# Single-residue changes in a nanobody designed against a Burkholderia DUF3846 protein

The starting design is a 126-residue nanobody (VHH) modelled in complex with a DUF3846 domain-containing protein from Burkholderia. All structures and outcomes described here are computed, and none has been measured.

Target sequence: MVEVVRVNAQRETLALEGLTEFEILRALQNAVGGYIQVLRLRDGSIMVANEDGDIRNLPYNALASGLAGDQIVGDVVVMSDAEMRKYMGD

Starting binder sequence: EVQLVESGGGLVQPGGSLRLSCAASGRTYIVLTMAWFRQAPGQEREFVAGIQRLGGSTLYADSVRGRFTNSRDNSKNTLYLQMNSLRAEDTAVYYCAASSAYLRLSSITPSQLNYWGQGTLVTVSS

Computed backbone of the complex, before any changes:
């Protein structure tokens, strides 16, 4: 399940089925509010975070930071490695 | 992990052409930005050309604009640099680099690239 994990601890499903690669990248950018970076988590899952978060002073995301084991700011998207491969790879 | 392997370097006379290739393997689906850098002896690594995943848009350093062309193959796993009208000052080791971030090409620096190849030598000599 692809989820948006928000700074306020809310989780929302992000629907990527049927989208083109371009539309998927736009959806990810919209969810994080800007340019994205892809982080690999210790459990092998994927976190998509704002690339400029520190510069833009985005607020601390406690849930995302717990998942990453590192300081994460802003809203993020979390998915499995298999889901990232499905939507962004071939 | 992502591995990058450059090829296509060699010796060429001024005005000649070479085509560099960068083959990516591993978890290539996390790569959102790719770029070529070059380093001449005694110099810092210099940006040459970059490409973001979306749309295949590319940016070139002023020193190579109009002479070099970036492109990707249909699999998106190989980046090419076509180098035409080569000059002596193009002599360098050329590095392929990649990032899992969707980087702004206009301000890209080597520290923003997660993955680096070992480089391929291009010598332009009369």
């Amino acid at each position: 399940m692809v989820e948006v994990v928000r700074v306020n601890a809310q989780r929302e499903t992000l629907a990527l089925e049927g989208l083109t690669e371009f539309e998927i990248l736009r959806a990810l950018q919209n969810a994080v509010g800007g340019y994205i970076q892809v982080l690999r988590l210790r459990d092998g899952s994927i976190m998509v975070a704002n690339e400029d978060g520190d510069i833009r002073n985005l607020p601390y995301n406690a849930l995302a930071s717990g998942l990453a084991g590192d300081q994460i700011v802003g809203d993020v998207v979390v998915m499995s490695d298999a889901e990232m491969r499905k939507y962004m790879g071939d | 992990e992502v591995q990058l392997v450059e090829s296509g370097g060699g010796l060429v006379q001024p005005g000649g052409s070479l085509r560099l290739s960068c083959a990516a393997s591993g978890r290539t689906y996390i790569v959102l930005t790719m770029a070529w850098f070059r380093q001449a002896p005694g110099q810092e690594r210099e940006f040459v050309a970059g490409i973001q995943r979306l749309g295949g848009s590319t940016l070139y350093a002023d020193s190579v604009r109009g002479r070099f062309t970036n492109s990707r193959d249909n699999s998106k796993n190989t980046l090419y640099l076509q180098m035409n009208s080569l000059r002596a000052e193009d002599t360098a080791v050329y590095y392929c680099a990649a990032s899992s971030a969707y980087l702004r090409l206009s301000s890209i620096t080597p520290s923003q690239l997660n993955y680096w190849g070992q480089g391929t030598l291009v010598t332009v000599s009369s």

Residues are numbered sequentially along each chain, without an antibody numbering scheme. The binder's CDR3 runs alongside a target strand, where binder S100 and Y102 form backbone hydrogen bonds with target V38 and I36. CDR1 spans that strand and the helical segment containing target D81, M84, R85 and M88, while CDR2 reaches target L25 and M88. Binder R27, K76 and R104 form salt bridges with target D81, E21 and D52, respectively.

Each trial makes one change to the parent sequence, meaning the best design so far, and is compared with it.

## L32->Y

Binder L32, in CDR1, rests against the nonpolar target residues I36, V38 and M88. Given L32->Y, the model expects greatly diminished binding. No reliable pose emerges, so new contacts cannot be assigned. Tyrosine is plausibly too bulky for the space between the target's strand and helix. The starting design remains the parent sequence.

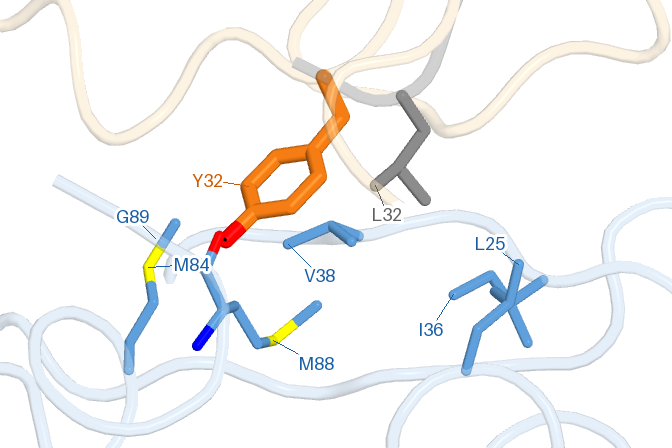
L32->Y is shown near target I36, V38 and M88, with the old side chain in gray, the new one in orange and target residues in blue. These views use one predicted model apiece and draw its polar contacts as dashes; the text counts only contacts that most of the models share.

## S100->G

Binder S100, in CDR3, pairs backbone to backbone with target V38 and also hydrogen-bonds to that backbone through its side chain. Under S100->G, predicted affinity moves downward, and the binder's placement becomes uncertain. Glycine removes the hydroxyl and makes the chain more flexible, either of which could weaken the strand pairing. Serine stays.

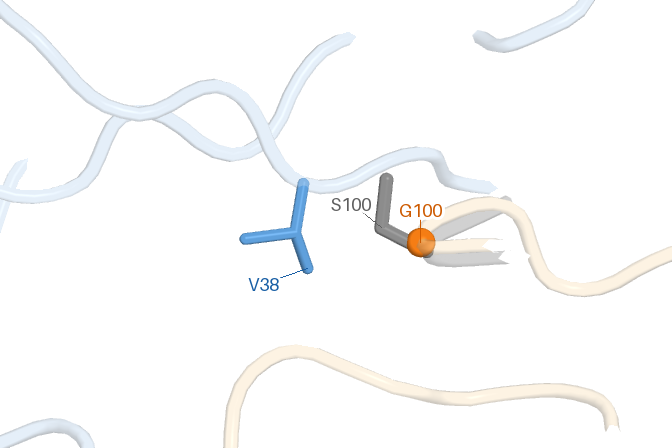
S100->G is shown beside target V38.

## Y29->W

Binder Y29, in CDR1, hydrogen-bonds to target D81 and lies against D81, M84, R85 and M88. With Y29->W, modelled binding improves. Tryptophan keeps these contacts, and binder E1 gains a salt bridge with target R40. The larger ring probably covers the helix more fully while still offering D81 a hydrogen-bond donor. W29 enters the parent sequence.

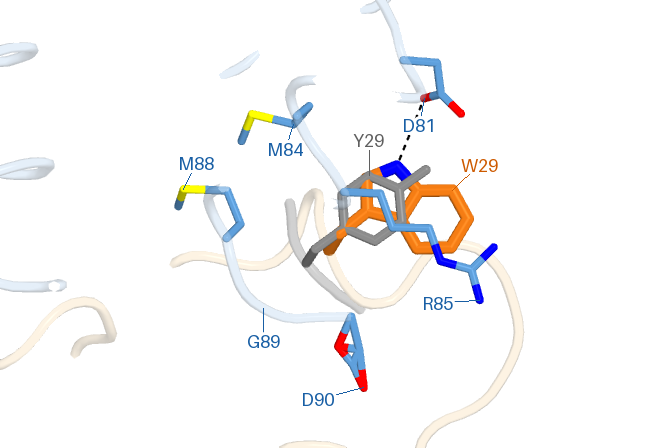
Y29->W is shown with target D81, M84, R85 and M88.

## L32->M

L32->M places a flexible, nonpolar side chain where binder L32 meets target I36, V38 and M88. The predicted outcome for engagement of the target is a large loss. The model again finds no dependable arrangement. Since methionine is close to leucine in size, bulk cannot be the whole explanation at this position, and leucine's branched shape may matter. The change is discarded.

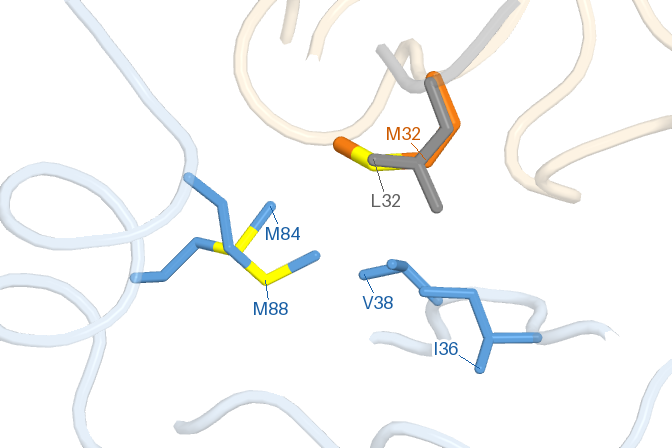
L32->M is shown among target I36, V38, M84 and M88.

## R53->V

Binder R53, in CDR2, leans on target M88 and hydrogen-bonds to its backbone. If R53->V is engineered into the binder, the target is expected to find it a much looser partner. Valine only grazes target E21, and the M88 contacts disappear. A short side chain with no donor presumably cannot secure the end of that helix. Arginine is retained.

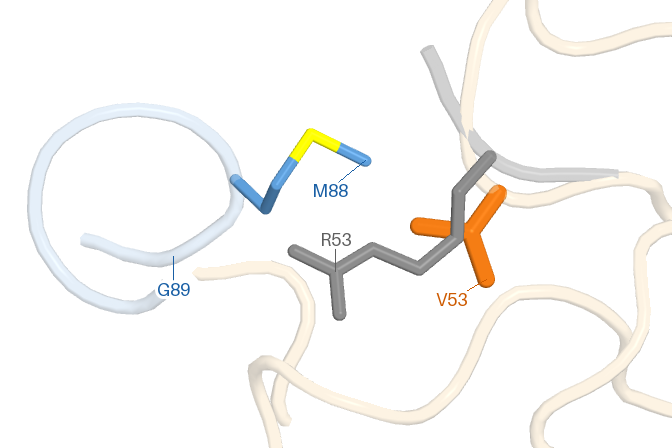
R53->V is shown with target M88 and G89.

## Q52->F

Binder Q52, in CDR2, makes only marginal contact with target Y35. After Q52->F, the binder is predicted to bind worse. Phenylalanine finds no consistent partner on the target. Binder R53 gains a salt bridge with target E21, but binder L54, Y102 and R104 lose their packing against target M88, I36 and Y35, respectively. The ring may be displacing neighbouring loops, and the change is not kept.

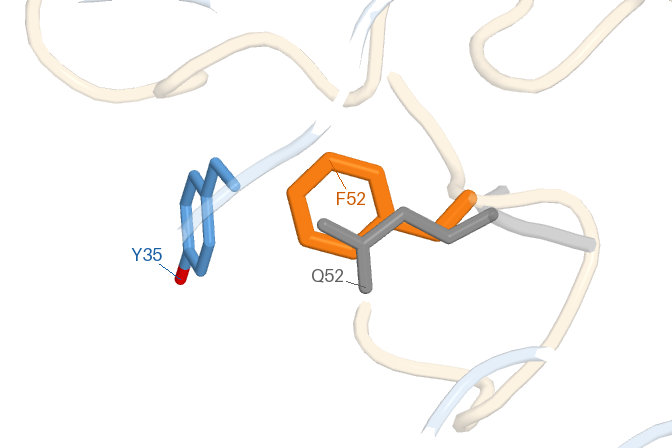
Q52->F is shown near target Y35.

## S100->T

S100->T adds a methyl group to the CDR3 serine that hydrogen-bonds with the backbone of target V38. Given this change, the model expects improved binding. Threonine preserves the hydrogen bonding and adds packing against V38. Its branched side chain also favors an extended backbone, which may steady the pairing where glycine would loosen it. T100 joins W29 in the parent sequence.

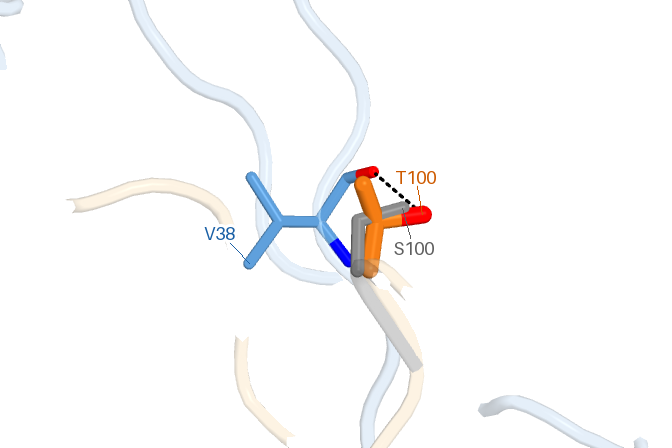
S100->T is shown next to target V38.

## A101->M

Binder A101, in CDR3, sits against target Q37 and E51. Under A101->M, computed affinity moves upward. Methionine contacts the same residues, and the backbone of neighbouring binder Y102 gains a hydrogen bond to target E51. The longer side chain likely covers more of the nonpolar stems of Q37 and E51. The parent sequence now carries W29, T100 and M101.

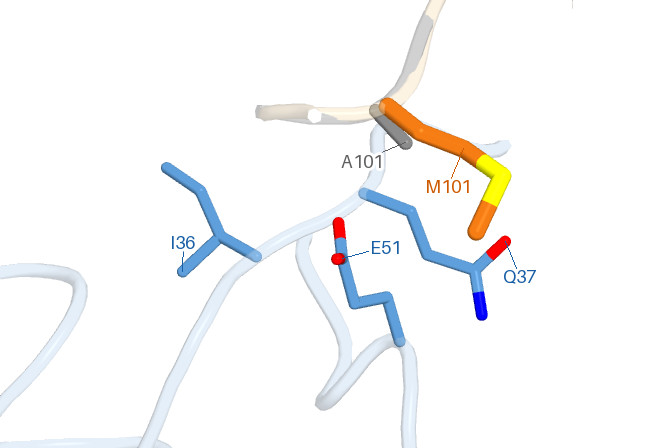
A101->M is shown with target I36, Q37 and E51.

## W29->E

In the parent sequence, binder W29 hydrogen-bonds to target D81, packs along D81, M84, R85 and M88, and reaches D90 through packing and a backbone hydrogen bond. With W29->E, modelled binding worsens sharply, leaving no trustworthy pose. Glutamate gives up the ring and would put a negative charge near D81 and D90, both likely penalties. Tryptophan stays.

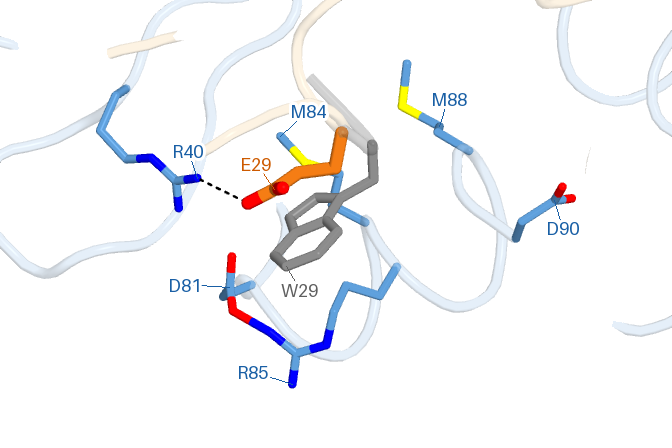
W29->E is shown with target D81, M84, R85, M88 and D90.

## L54->T

Binder L54, in CDR2, contacts target E21, L25 and M88. The predicted outcome of L54->T is a substantial loss of binding. Threonine touches F22 and L25 but no longer M88 or E21. Binder R53 forms a salt bridge with E21, while binder T28 and W29 lose hydrogen bonds to target D90. The smaller, more polar residue seems unable to bridge the target's helices, so leucine is retained.

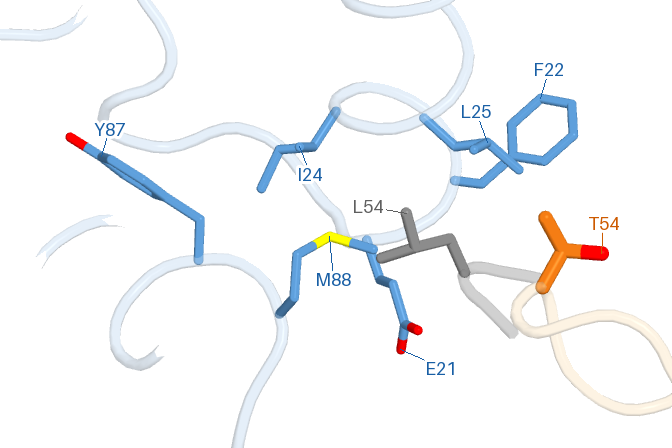
L54->T is shown near target E21, F22, L25 and M88.

## G55->L

Binder G55, in CDR2, lies at the edge of contact with target E21 and F22. With G55->L built in, the target is predicted to find the binder a far looser partner. Leucine does pack against F22 and L25, but binder R72 loses its salt bridge with target D90, and binder Y102 its backbone hydrogen bond to E51. The loop may need glycine's conformational freedom, or the added bulk may shift the binder. Glycine remains.

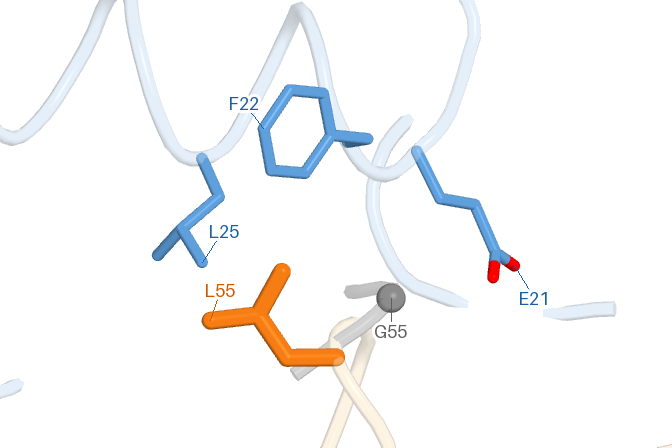
G55->L is shown with target E21, F22 and L25.

## Y102->M

Binder Y102, in CDR3, packs against target L25, Y35 and I36, while its backbone hydrogen-bonds to I36 and E51. After Y102->M, the binder is expected to bind much worse. Methionine keeps the backbone bonds but loses L25. Binder R53 picks up E21 and L25, and binder T28 and W29 lose their hydrogen bonds to target D90. The ring's reach to L25 may help hold the whole binder in register. The parent sequence is unchanged.

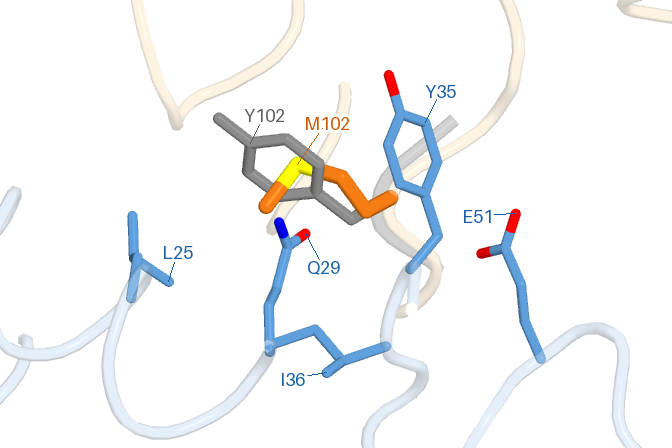
Y102->M is shown with target L25, Y35, I36 and E51.

## L32->N

Binder L32 now contacts target Q37 as well as I36, V38 and M88. Given L32->N, the model expects severely diminished binding and cannot place the binder with confidence. Asparagine branches like leucine but would bury a polar amide in a nonpolar patch. Together with tyrosine and methionine, this suggests that the site needs both leucine's shape and its hydrophobicity. L32 stays.

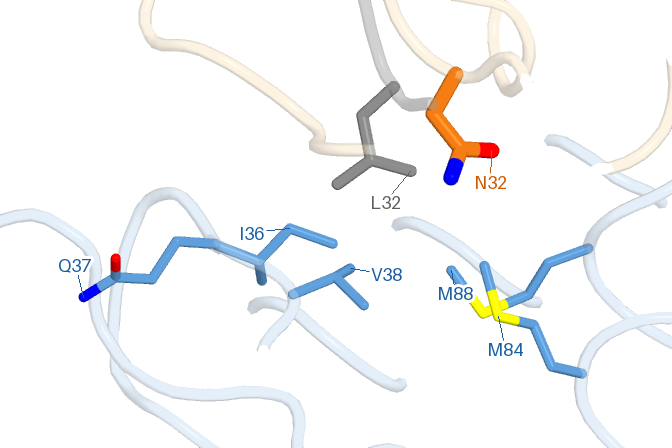
L32->N is shown among target I36, Q37, V38 and M88.

## R27->D

Binder R27, in CDR1, forms a salt bridge with target D81 and lies against target R40, despite their shared positive charge. Under R27->D, predicted affinity moves downward. Aspartate pairs with R40, but the bridge to D81 is gone, binder E1 loses its own bridge to R40, and binder T28 loses its hydrogen bond to target D90. Reversing the charge appears to trade interactions without a net benefit, and the change is dropped.

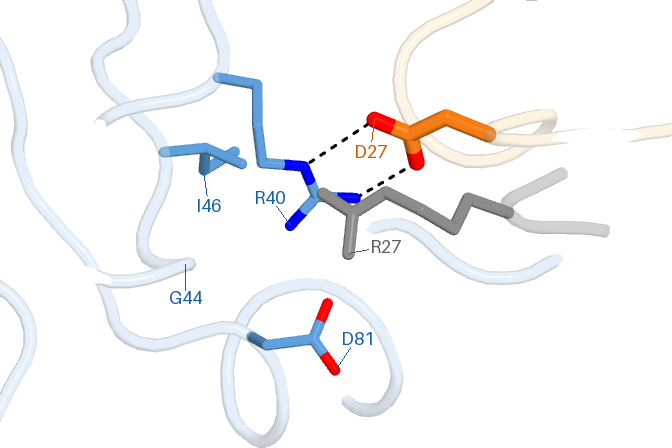
R27->D is shown with target R40 and D81.

## R27->L

R27->L removes the charge from the same binder position, between target R40 and D81. Modelled binding holds at about the same level. Leucine still packs against R40, although the bridge to D81 and binder E1's contacts with R40 are lost. Relief of the repulsion may offset those losses, and leucine may preserve packing that the shorter aspartate lacks. With no clear gain, R27 stays in the parent sequence.

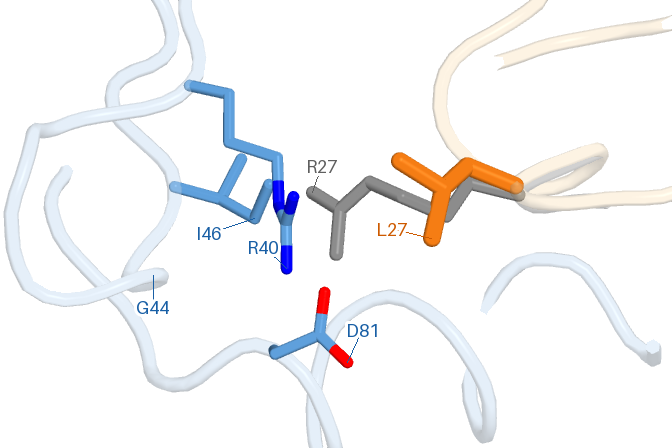
R27->L is shown between target R40 and D81.

## W29->F

W29->F puts a smaller aromatic ring where binder W29 covers target M84, R85 and M88 and hydrogen-bonds to D81. The computed outcome is a large loss of binding, with no well-defined pose. Tyrosine and tryptophan can both donate a side-chain hydrogen bond to D81, whereas phenylalanine and glutamate cannot. The position therefore seems to need a donor as well as a ring. W29 is kept.

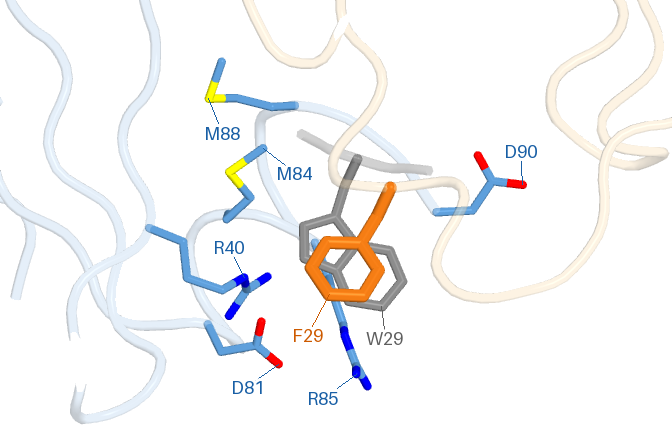
W29->F is shown with target D81, M84, R85 and M88.

## R53->K

Binder R53 packs on target M88, hydrogen-bonds to its backbone and, in this parent sequence, forms a salt bridge with target D90. With R53->K, the target is expected to find the binder a looser partner. Lysine keeps the M88 contacts but loses D90. Binder T28 also loses its bond to D90, and binder W29 its packing on M88. The penalty is milder than for valine, suggesting that length and charge help but that arginine's broad guanidinium group serves better. The change is not adopted.

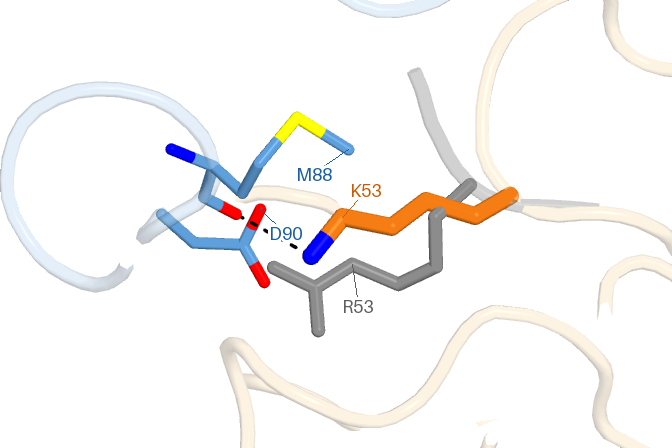
R53->K is shown with target M88 and D90.

## Final design

The best design carries Y29->W + S100->T + A101->M. Its predicted binding is far better than that of the starting design, and its interface is modelled with confidence.

Final binder sequence: EVQLVESGGGLVQPGGSLRLSCAASGRTWIVLTMAWFRQAPGQEREFVAGIQRLGGSTLYADSVRGRFTNSRDNSKNTLYLQMNSLRAEDTAVYYCAASTMYLRLSSITPSQLNYWGQGTLVTVSS

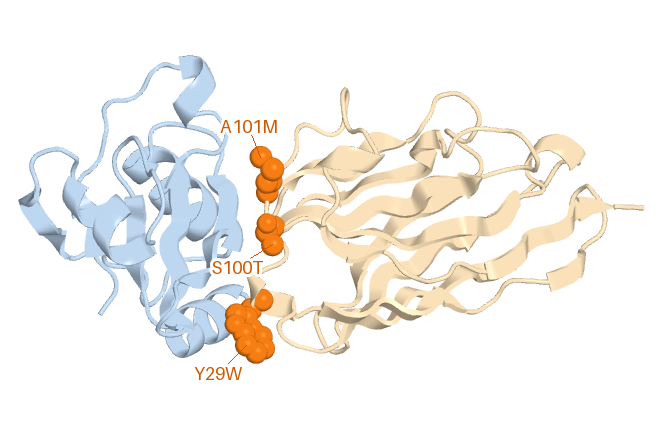
The final complex is shown with the target in pale blue, the binder in pale orange and the side chains that differ from the start as orange spheres.

## What the predictions favor

Along the target strand from Y35 to V38, the predictions favor a CDR3 that pairs through its backbone and adds side-chain packing. Binder position 100 does best with threonine against target V38, position 101 with methionine over Q37 and E51, and position 102 with a tyrosine that reaches L25.

At the target's C-terminal helix, they favor a large aromatic hydrogen-bond donor at binder position 29, with tryptophan ahead of tyrosine, and arginine at position 53 to engage M88 and D90. Leucines at binder positions 32 and 54 cover the nonpolar surface on either side of target M88. Position 27 is more permissive, accepting arginine or leucine, though aspartate is disfavored.

The predictions argue against replacing binder L32, even conservatively, against losing the donor at position 29, and against glycine at 100, threonine at 54 or large hydrophobic side chains at 52 and 55. A new local contact is not enough on its own: several changes create one and still lower predicted affinity, often while contacts with target D90 are lost.